Student: The target is Glyoxalase/Bleomycin resistance protein/Dihydroxybiphenyl dioxygenase, from Gigasporaceae.
Target sequence: MSQQPALGSIHHFYISVSDYEKSVEFYDSFLPKLGQFGINRAKEEYKDIKHIKYAVGYHHLAWNATSKEEVDKFYEFLVDKNYKILDAPKDYNYAPVYYAVFWEDPDGIKLELCYAPFPYESENKQE
Starting antibody, heavy and light variable domains, each numbered sequentially: VH: EVQLQQSGPELVKPGASVKISCKASGYTFGDEDMNWVKQSHGKNLEWIGLINLQNGETRYNQKFKGKATLTVDKSSRTAYMELLSLTSEDSAVYYCARSTPKSLVLRVWGAGTTVTVSS VL: DIQMTQTTSSLSASLGDRVTISCRASQDIGTRLHWYQQKPDGTVNLLIFYADWLRSGVPSRFSGSGSGTDYSLTISNLEQEDIATYFCQQSKTLPVTFGGGTKLEIK

Predicted starting complex, target first:
């Protein structure tokens, strides 16, 4: 029998941000507990380098919603905060049920809230 | 922030028609629905319908079909409501209110336009 | 059409009081319930969207609760500027509909 490593779940994930205080305020507005997600100030020599969407590296981060209503309710929150919304709520063909909204953080990092009660399937593509 | 500017008060005779306007200004994300709401006797609110400011699509409360016609000047982001065959029952304050599509949360309201129908 | 009922049409309270305004839907509307304040001059402001989310800039003394068919708007520490009529509105189905309003007066 062949042996291969089996990693556990993700312990934590950090992003580097240009304006720490602004990003903390932004994420605190919808993440009451950061948990495995963390925020670090970018080093001084890199603070002016912006995230480039769809370039090699970080693509986007998604959270689970428990219903389409929660996605719609969160969309209204994004409107209320005047955050930059990339795509208003709609259905996607990634799975039998996939309903999502997309927005940006202060550094242009792509974010998503999705209602997808079926498991994510590896043959589906995401933007 | 979005602001809504409504046209001034109207005094009209029964049987006439009136056209009132609502201009949206300021930046907004995406499409906009302009809703119209009637307030009778300073209390009862009734939704008349909406028009999408970008594509002109309308939805009407069945109660107001044949009474109200919604149009838009897309370039100026100005919505219009025409009320036909006016009677005393049409005397009211008419509000425009802006929502994003699919939400129907009336986030921004105009100051209202008073329409008085008197013989 | 979904009927929205605010059984209390008028309410009188003292400065500093806590008041609760009720709204009932004729059928399940989930959390698609919004609260508006209409000042005596006719100005209308959104206070709360989706039952319990406070609009940015609205004082924290306002809060909302409920789901399904029964909803409440609570105002703690009443202030003079809270003199207004309060309306609930459902957005579950078209036509959207409003409660009859609850006029709040401070004695």
């Amino acid at each position: 029998m062949s042996q291969q490593p089996a990693l556990g779940s993700i312990h934590h994930f950090y992003i580097s941000v240009s304006d720490y205080e602004k990003s903390v305020e932004f994420y605190d507005s919808f993440l009451p507990k950061l948990g495995q997600f963390g925020i670090n100030r970018a080093k001084e020599e890199y603070k002016d380098i912006k995230h480039i969407k769809y370039a090699v590296g970080y693509h986007h981060l998604a959270w689970n919603a428990t219903s389409k209503e929660e996605v719609d309710k969160f969309y209204e929150f994004l409107v209320d905060k005047n955050y930059k919304i990339l795509d208003a709520p709609k259905d996607y063909n990634y799975a039998p049920v996939y309903y999502a909204v997309f927005w940006e953080d202060p550094d242009g990092i792509k974010l998503e809230l999705c209602y997808a009660p079926f498991p994510y399937e590896s043959e589906n593509k995401q933007e | 922030e979005v602001q809504l500017q409504q046209s001034g008060p109207e005094l009209v005779k029964p049987g006439a028609s009136v056209k009132i306007s609502c201009k949206a200004s300021g930046y907004t994300f995406g499409d906009e629905d302009m809703n119209w709401v009637k307030q009778s006797h300073g209390k009862n609110l009734e939704w008349i319908g909406l028009i999408n400011l970008q594509n002109g699509e309308t939805r009407y409360n069945q109660k107001f079909k044949g009474k109200a016609t919604l149009t838009v000047d897309k370039s100026s982001r100005t919505a219009y409501m025409e009320l036909l065959s006016l009677t005393s029952e049409d005397s009211a304050v008419y509000y425009c209110a802006r929502s994003t599509p699919k939400s129907l949360v009336l986030r921004v309201w105009g100051a209202g336009t008073t329409v008085t129908v008197s013989s | 059409d979904i009927q929205m009922t605010q059984t209390t049409s008028s309410l009188s309270a003292s400065l500093g009081d806590r008041v609760t305004i009720s709204c009932r839907a004729s059928q399940d509307i989930g959390t698609r319930l919004h609260w508006y304040q209409q000042k005596p001059d006719g100005t209308v402001n959104l206070l709360i969207f989706y039952a319990d989310w406070l609009r940015s800039g609205v004082p924290s003394r306002f809060s909302g609760s409920g789901s399904g068919t029964d909803y409440s708007l609570t105002i703690s520490n009443l202030e003079q500027e809270d003199i207004a009529t309060y309306f609930c509105q459902q957005s579950k189905t078209l036509p959207v509909t409003f409660g009859g309003g609850t006029k709040l007066e401070i004695k």

Tutor: Every structure and outcome we discuss is computed by models; none has been measured at the bench.

Student: Could heavy F29Q/light R55K boost the antibody's binding to the target?

Tutor: Yes, it is predicted to bind better, so both mutations are carried forward. Heavy F29, in CDR-H1, packs against target I85. Q29 keeps that packing, and its side chain adds hydrogen bonds to the backbone of target Y83 and I85, which a phenylalanine side chain cannot make. Light position 55, in CDR-L2, only grazes target D80 before and after. Heavy T100 and K102 also gain contacts, with target E76 and with Y75 and P89. The glutamine looks the likelier contributor, but the two mutations are never separated.

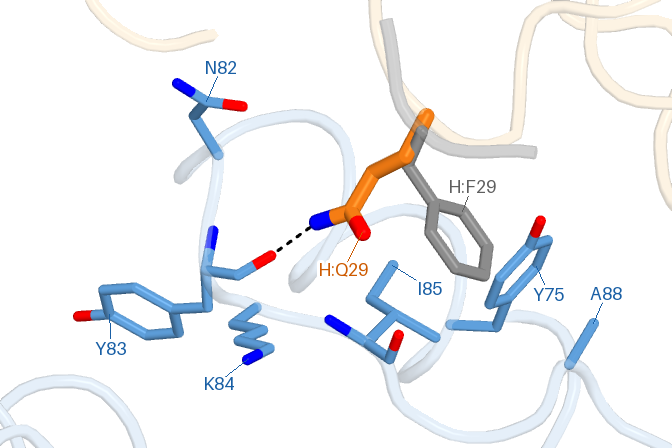
Close-up of heavy F29Q near target Y83 and I85, with the old side chain in gray, the new one in orange and target residues in blue. The close-ups each come from a single predicted structure, whose polar contacts are dashed; some don't hold up in repeat predictions, and the text doesn't count them.

Student: Is the heavy V105H/light T31N mutant a stronger binder than this new incumbent?

Tutor: No, it is predicted to be far weaker, and the incumbent stays. Heavy position 105, in CDR-H3, packs on target E76 as either valine or histidine. Light T31, in CDR-L1, changes more: it hydrogen-bonds to target E69 through both backbone and side chain, and N31 holds no steady contact. Elsewhere, heavy S103 loses its hydrogen bond to E76, and heavy Q29 loses the one to the Y83 backbone. Losing polar contacts probably hurts, though the pair can't tell us which mutation does the damage.

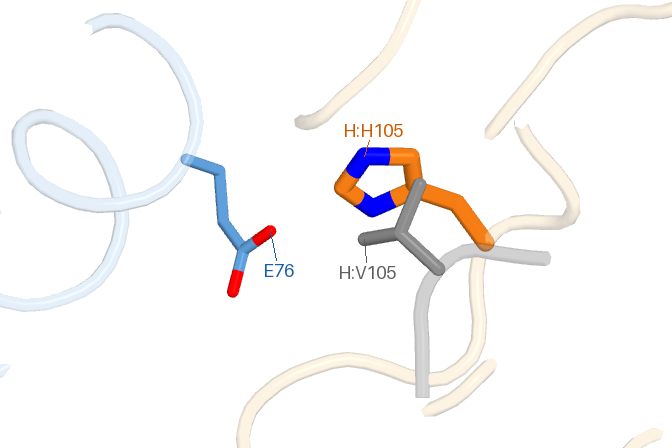
Close-up of heavy V105H beside target E76.

Student: Does heavy K102V improve binding to the target?

Tutor: Yes, the prediction is plainly better, and V102 joins the incumbent. In CDR-H3, K102 packs on target Y75 and P89 and hydrogen-bonds to the P89 backbone. V102 gives up that bond but packs on D72, Y75 and P89, while neighbouring heavy S103 gains a backbone hydrogen bond to E76. A compact, uncharged side chain probably suits the surface around Y75 and P89 better than a long, charged lysine. This mutation is tried alone, so the credit is its own.

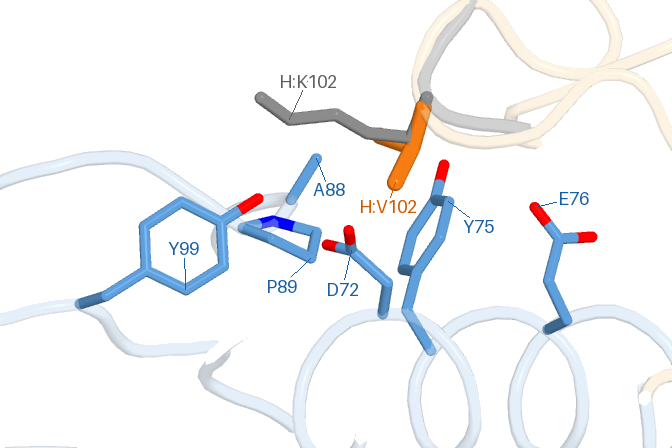
Close-up of heavy K102V near target D72, Y75 and P89.

Student: What is the expected affinity change for the light R32K/F49Y/Y50V mutant?

Tutor: A large decrease, so none of the three is kept. In CDR-L1, R32 packs on target E69 and forms salt bridges with E69 and D72; K32 scarcely reaches E69. Framework position 49 keeps its packing on E76, F77 and D80 with either aromatic ring. In CDR-L2, Y50 packs on D72, K73 and E76 and makes a backbone hydrogen bond to K73, whereas V50 only packs on K73. Valine is smaller than tyrosine and probably covers too little here, but the trio doesn't isolate the cause.

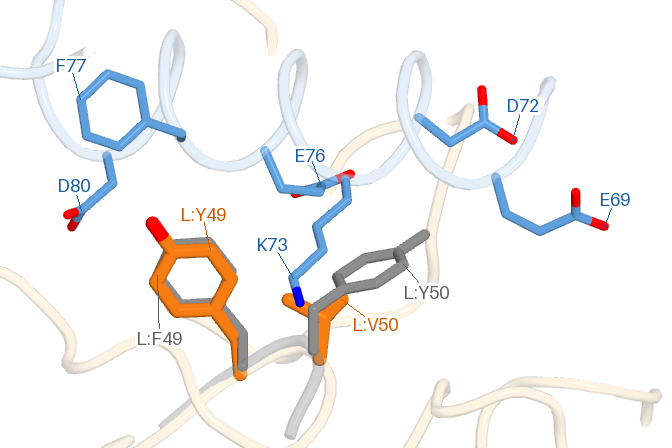
Close-up of light F49Y and Y50V near target D72, K73, E76, F77 and D80.

Student: Could heavy P101T strengthen the predicted binding?

Tutor: No, binding is predicted to stay about level, and the incumbent keeps P101. Although this residue sits in CDR-H3, neither proline nor threonine makes a steady contact with the target. With nothing gained or lost at the interface, a flat result is unsurprising.

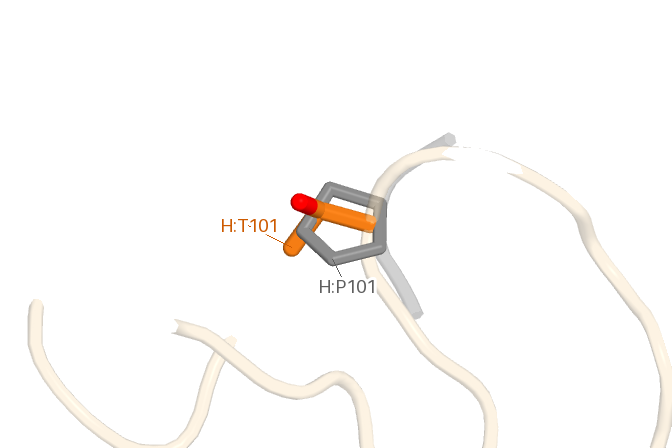
Close-up of heavy P101T, with no target residue close enough to be drawn.

Student: Is the light G30N/F49D mutant a stronger binder than the incumbent?

Tutor: No, it is predicted to be far weaker, and both mutations are dropped. G30, in CDR-L1, lies at the fringe of target E69, while F49 packs on E76, F77 and D80. In the mutant, the model can't place either new side chain reliably. An aspartate at 49 would bring negative charge towards acidic E76 and D80, which probably repel it. The share owed to G30N stays unknown.

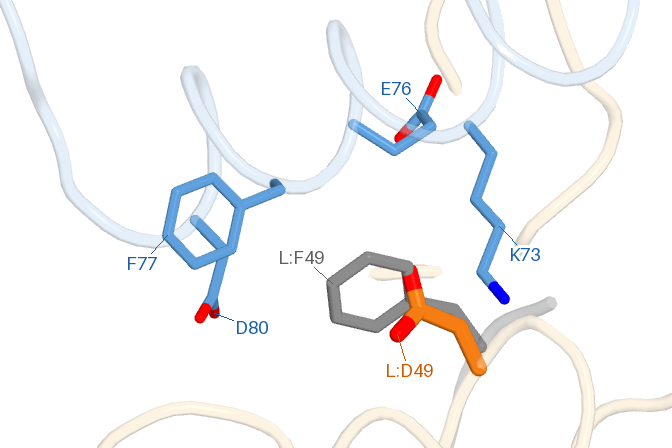
Close-up of light F49D near target K73, E76, F77 and D80.

Student: Does heavy Q54E/heavy V102T/light W53M improve binding to the target?

Tutor: No, it is predicted to make binding much worse, so the incumbent is unchanged. Heavy position 54, in CDR-H2, has no steady target contact either way. V102 loses its packing on D72, Y75 and P89 when it becomes threonine, and light W53, in CDR-L2, loses K73, F74 and F77 when it becomes methionine. The whole antibody also settles differently on the target, so these losses may follow from the shift rather than cause it. No single mutation can be blamed.

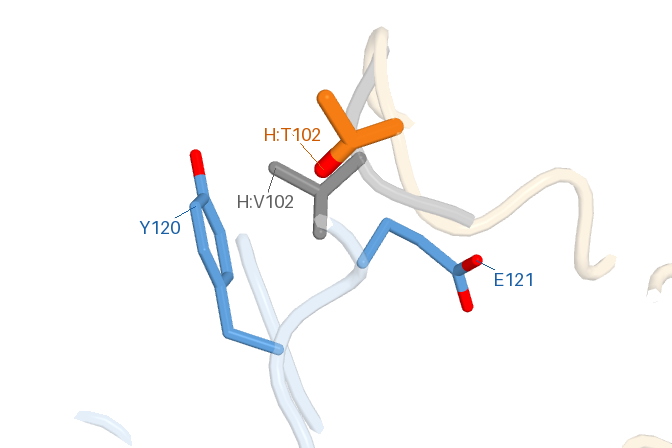
Close-up of heavy V102T, with the old binder laid onto the new pose and target Y120 and E121 drawn.

Student: What affinity change is expected for heavy S103N?

Tutor: A decrease, so S103 stays. This CDR-H3 serine packs on target E76 and hydrogen-bonds to it through both backbone and side chain. N103 still bonds to E76 and adds a side-chain hydrogen bond to the D72 backbone, yet the backbone bond to E76 disappears. Heavy T100 also loses its hydrogen bond to E76, and light R32 its packing on E69. The larger asparagine may disturb its neighbours, at a cost its new contacts don't repay.

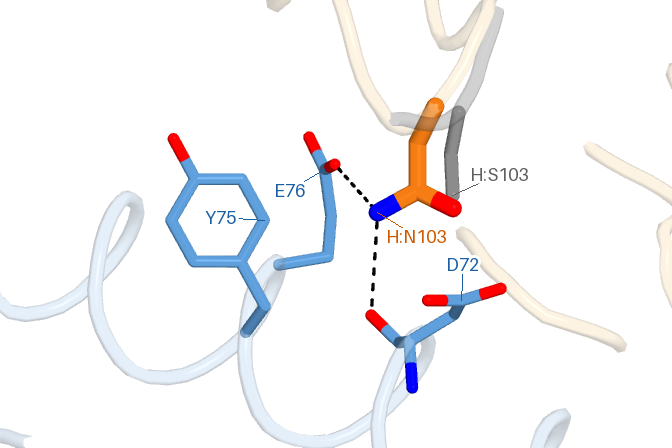
Close-up of heavy S103N near target D72, Y75 and E76.

Student: Could heavy S103R/R107N boost binding?

Tutor: No, it is predicted to reduce binding greatly, and the incumbent holds. The mutant gives up S103's contacts with E76. It also gives up those of R107, which in CDR-H3 forms salt bridges with target E76 and D80, hydrogen-bonds to the E76 backbone and packs on V79 and D80. Neither replacement is placed reliably. Asparagine carries no charge, so it can't restore the salt bridges, which may explain much of the loss. The pair alone can't confirm that.

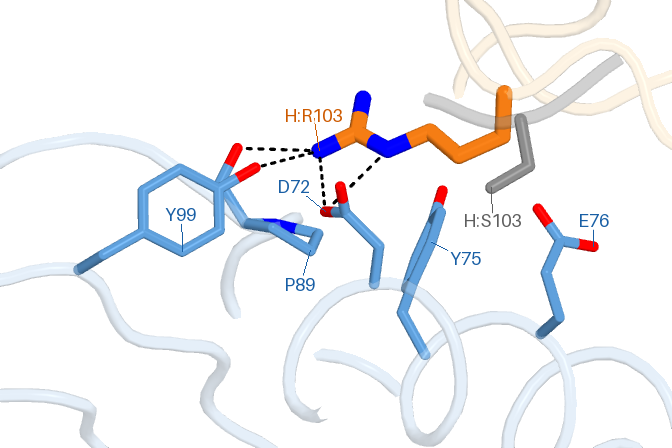
Close-up of heavy S103R near target D72, Y75, E76 and P89.

Student: Is the heavy S103G/light T31W mutant stronger than the incumbent?

Tutor: No, it is predicted to be weaker, and neither mutation is kept. G103 retains the backbone hydrogen bond to E76 but has no side chain to make the other one. W31 packs on E69 in place of threonine's two hydrogen bonds. Both mutations thus give up polar contacts with acidic target residues, a plausible reason for the drop, though their shares can't be separated.

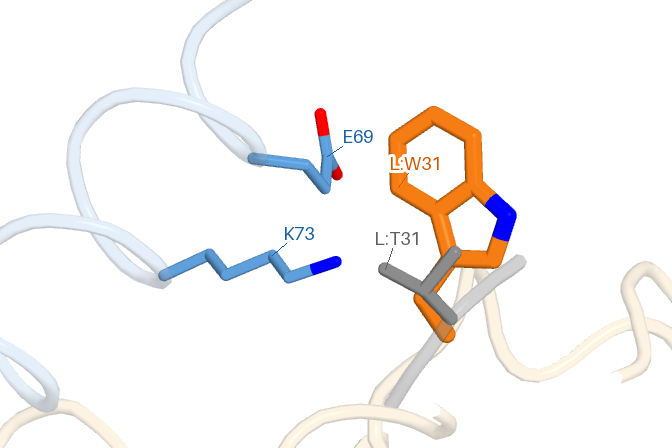
Close-up of light T31W near target E69 and K73.

Student: Does heavy R107F improve binding?

Tutor: No, it is predicted to make binding far worse, so R107 remains. F107 makes no steady contact, and the salt bridges to E76 and D80 vanish along with the rest of the arginine's contacts. Heavy T100 gains packing on E76, but light R32 loses its salt bridge to E69. Phenylalanine has no positive charge to offer this acidic patch, the likely reason. Here position 107 is changed alone, so the loss traces to it.

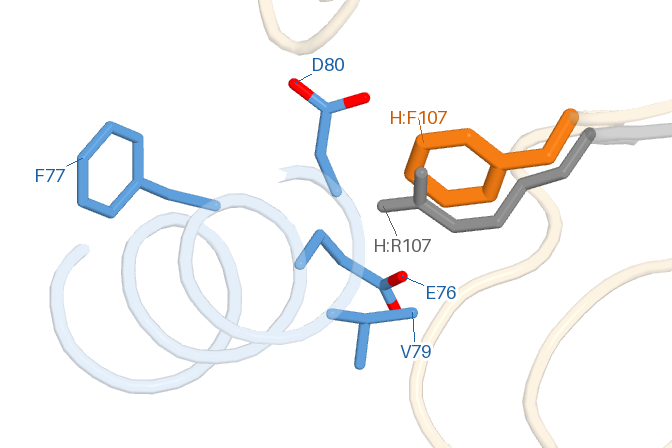
Close-up of heavy R107F near target E76, F77, V79 and D80.

Student: What affinity change is expected for light G30A?

Tutor: A decrease, and the incumbent keeps G30. Either residue only skims target E69. The differences appear nearby: light T31 loses its backbone hydrogen bond to E69, and light Y50 its packing on D72. The added methyl group may slightly disturb the loop, but the contacts don't settle the matter.

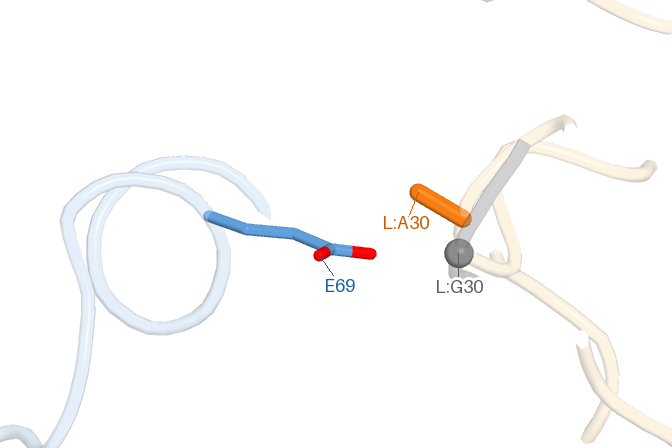
Close-up of light G30A near target E69.

Student: Could heavy G30V/light R32N/light W53L boost binding?

Tutor: Yes, it is predicted to bind better, and all three mutations enter the incumbent. In CDR-H1, heavy G30 hardly meets the target at Y75, while V30 packs on V79, a natural match between nonpolar side chains. Light N32 swaps salt bridges with E69 and D72 for a single hydrogen bond to E69. Light L53 keeps packing on K73 but leaves F74 and F77. The valine may be what helps, but the trio shares the credit.

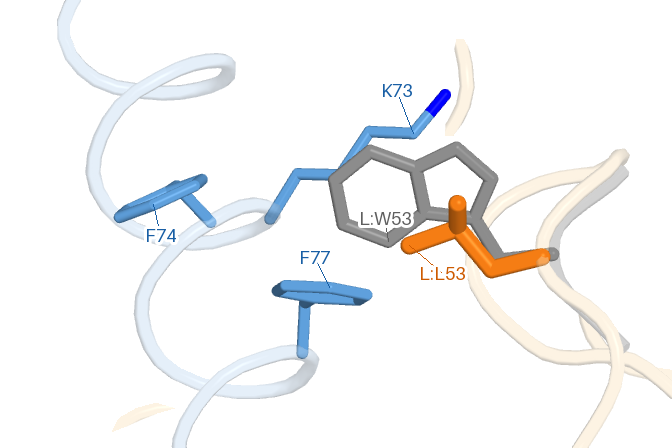
Close-up of light W53L near target K73, F74 and F77.

Student: Is the heavy V102T/light L53M/light V96A mutant stronger than this incumbent?

Tutor: No, it is predicted to be about equivalent, so the incumbent stays. T102 packs on D72, Y75 and P89 just as V102 does. M53 keeps K73 and adds F77, while light position 96, in CDR-L3, has no steady contact either way. Heavy S103 loses its backbone hydrogen bond to E76. Small gains and losses may simply cancel.

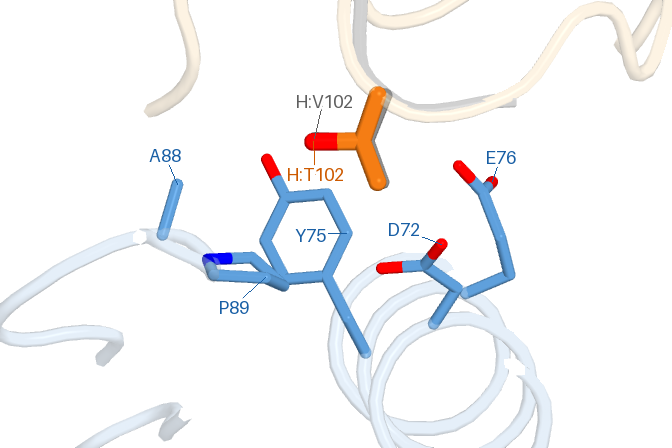
Close-up of heavy V102T near target D72, Y75 and P89.

Student: Does light Y50L/L53R improve binding?

Tutor: No, it is predicted to make binding far worse, and both are rejected. L50 still packs on K73 and E76 but loses D72 and the backbone hydrogen bond to K73. R53 gives up K73 and only brushes F77; its positive charge probably sits poorly near that lysine. Light T31 gains contacts with K73 and heavy V30 packs on I85, but backbone hydrogen bonds from heavy S103 to E76 and light T31 to E69 are lost. The two mutations aren't separated.

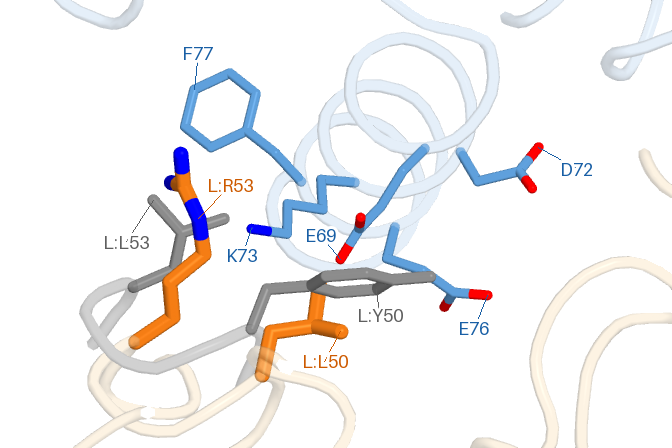
Close-up of light Y50L and L53R near target D72, K73, E76 and F77.

Student: Which design ends up best?

Tutor: The incumbent carrying heavy F29Q/G30V/K102V and light R32N/W53L/R55K, predicted to bind far better than the start.
Final antibody, heavy and light variable domains: VH: EVQLQQSGPELVKPGASVKISCKASGYTQVDEDMNWVKQSHGKNLEWIGLINLQNGETRYNQKFKGKATLTVDKSSRTAYMELLSLTSEDSAVYYCARSTPVSLVLRVWGAGTTVTVSS VL: DIQMTQTTSSLSASLGDRVTISCRASQDIGTNLHWYQQKPDGTVNLLIFYADLLKSGVPSRFSGSGSGTDYSLTISNLEQEDIATYFCQQSKTLPVTFGGGTKLEIK

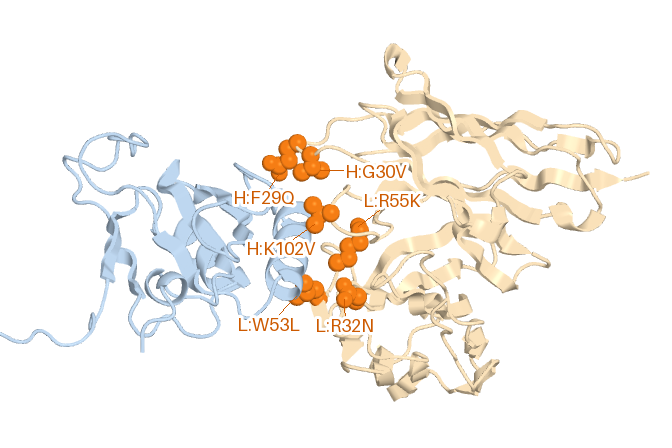
The whole final complex, target in pale blue and antibody in pale orange, with the changed side chains as orange spheres.

Student: So what does this target want from a binder?

Tutor: The predictions favor positive charge facing E76 and D80. Heavy R107 supplies it, and losing it alone is very costly. Heavy 103 favors a small serine: asparagine alone is worse, and arginine and glycine both appear in losing pairs. Heavy 102 favors a compact, uncharged residue over lysine; valine is the safest choice, since threonine is neutral in one combination and sits in a failed one. In CDR-H1, Q29 and V30 look useful, though each arrived with other mutations.

On the light chain, keep G30 and T31 beside E69, an aromatic residue at 49 and Y50 over K73, although only G30 has been tested alone. N32 is acceptable in the best design. At 53, leucine or methionine can work, while arginine appears only in a failed pair. D52, in a salt bridge with K73, and S56, hydrogen-bonded to D80, are never varied, so keeping them is the cautious choice. Above all, avoid placing acids against E76 and D80, or trading polar contacts there for bulk.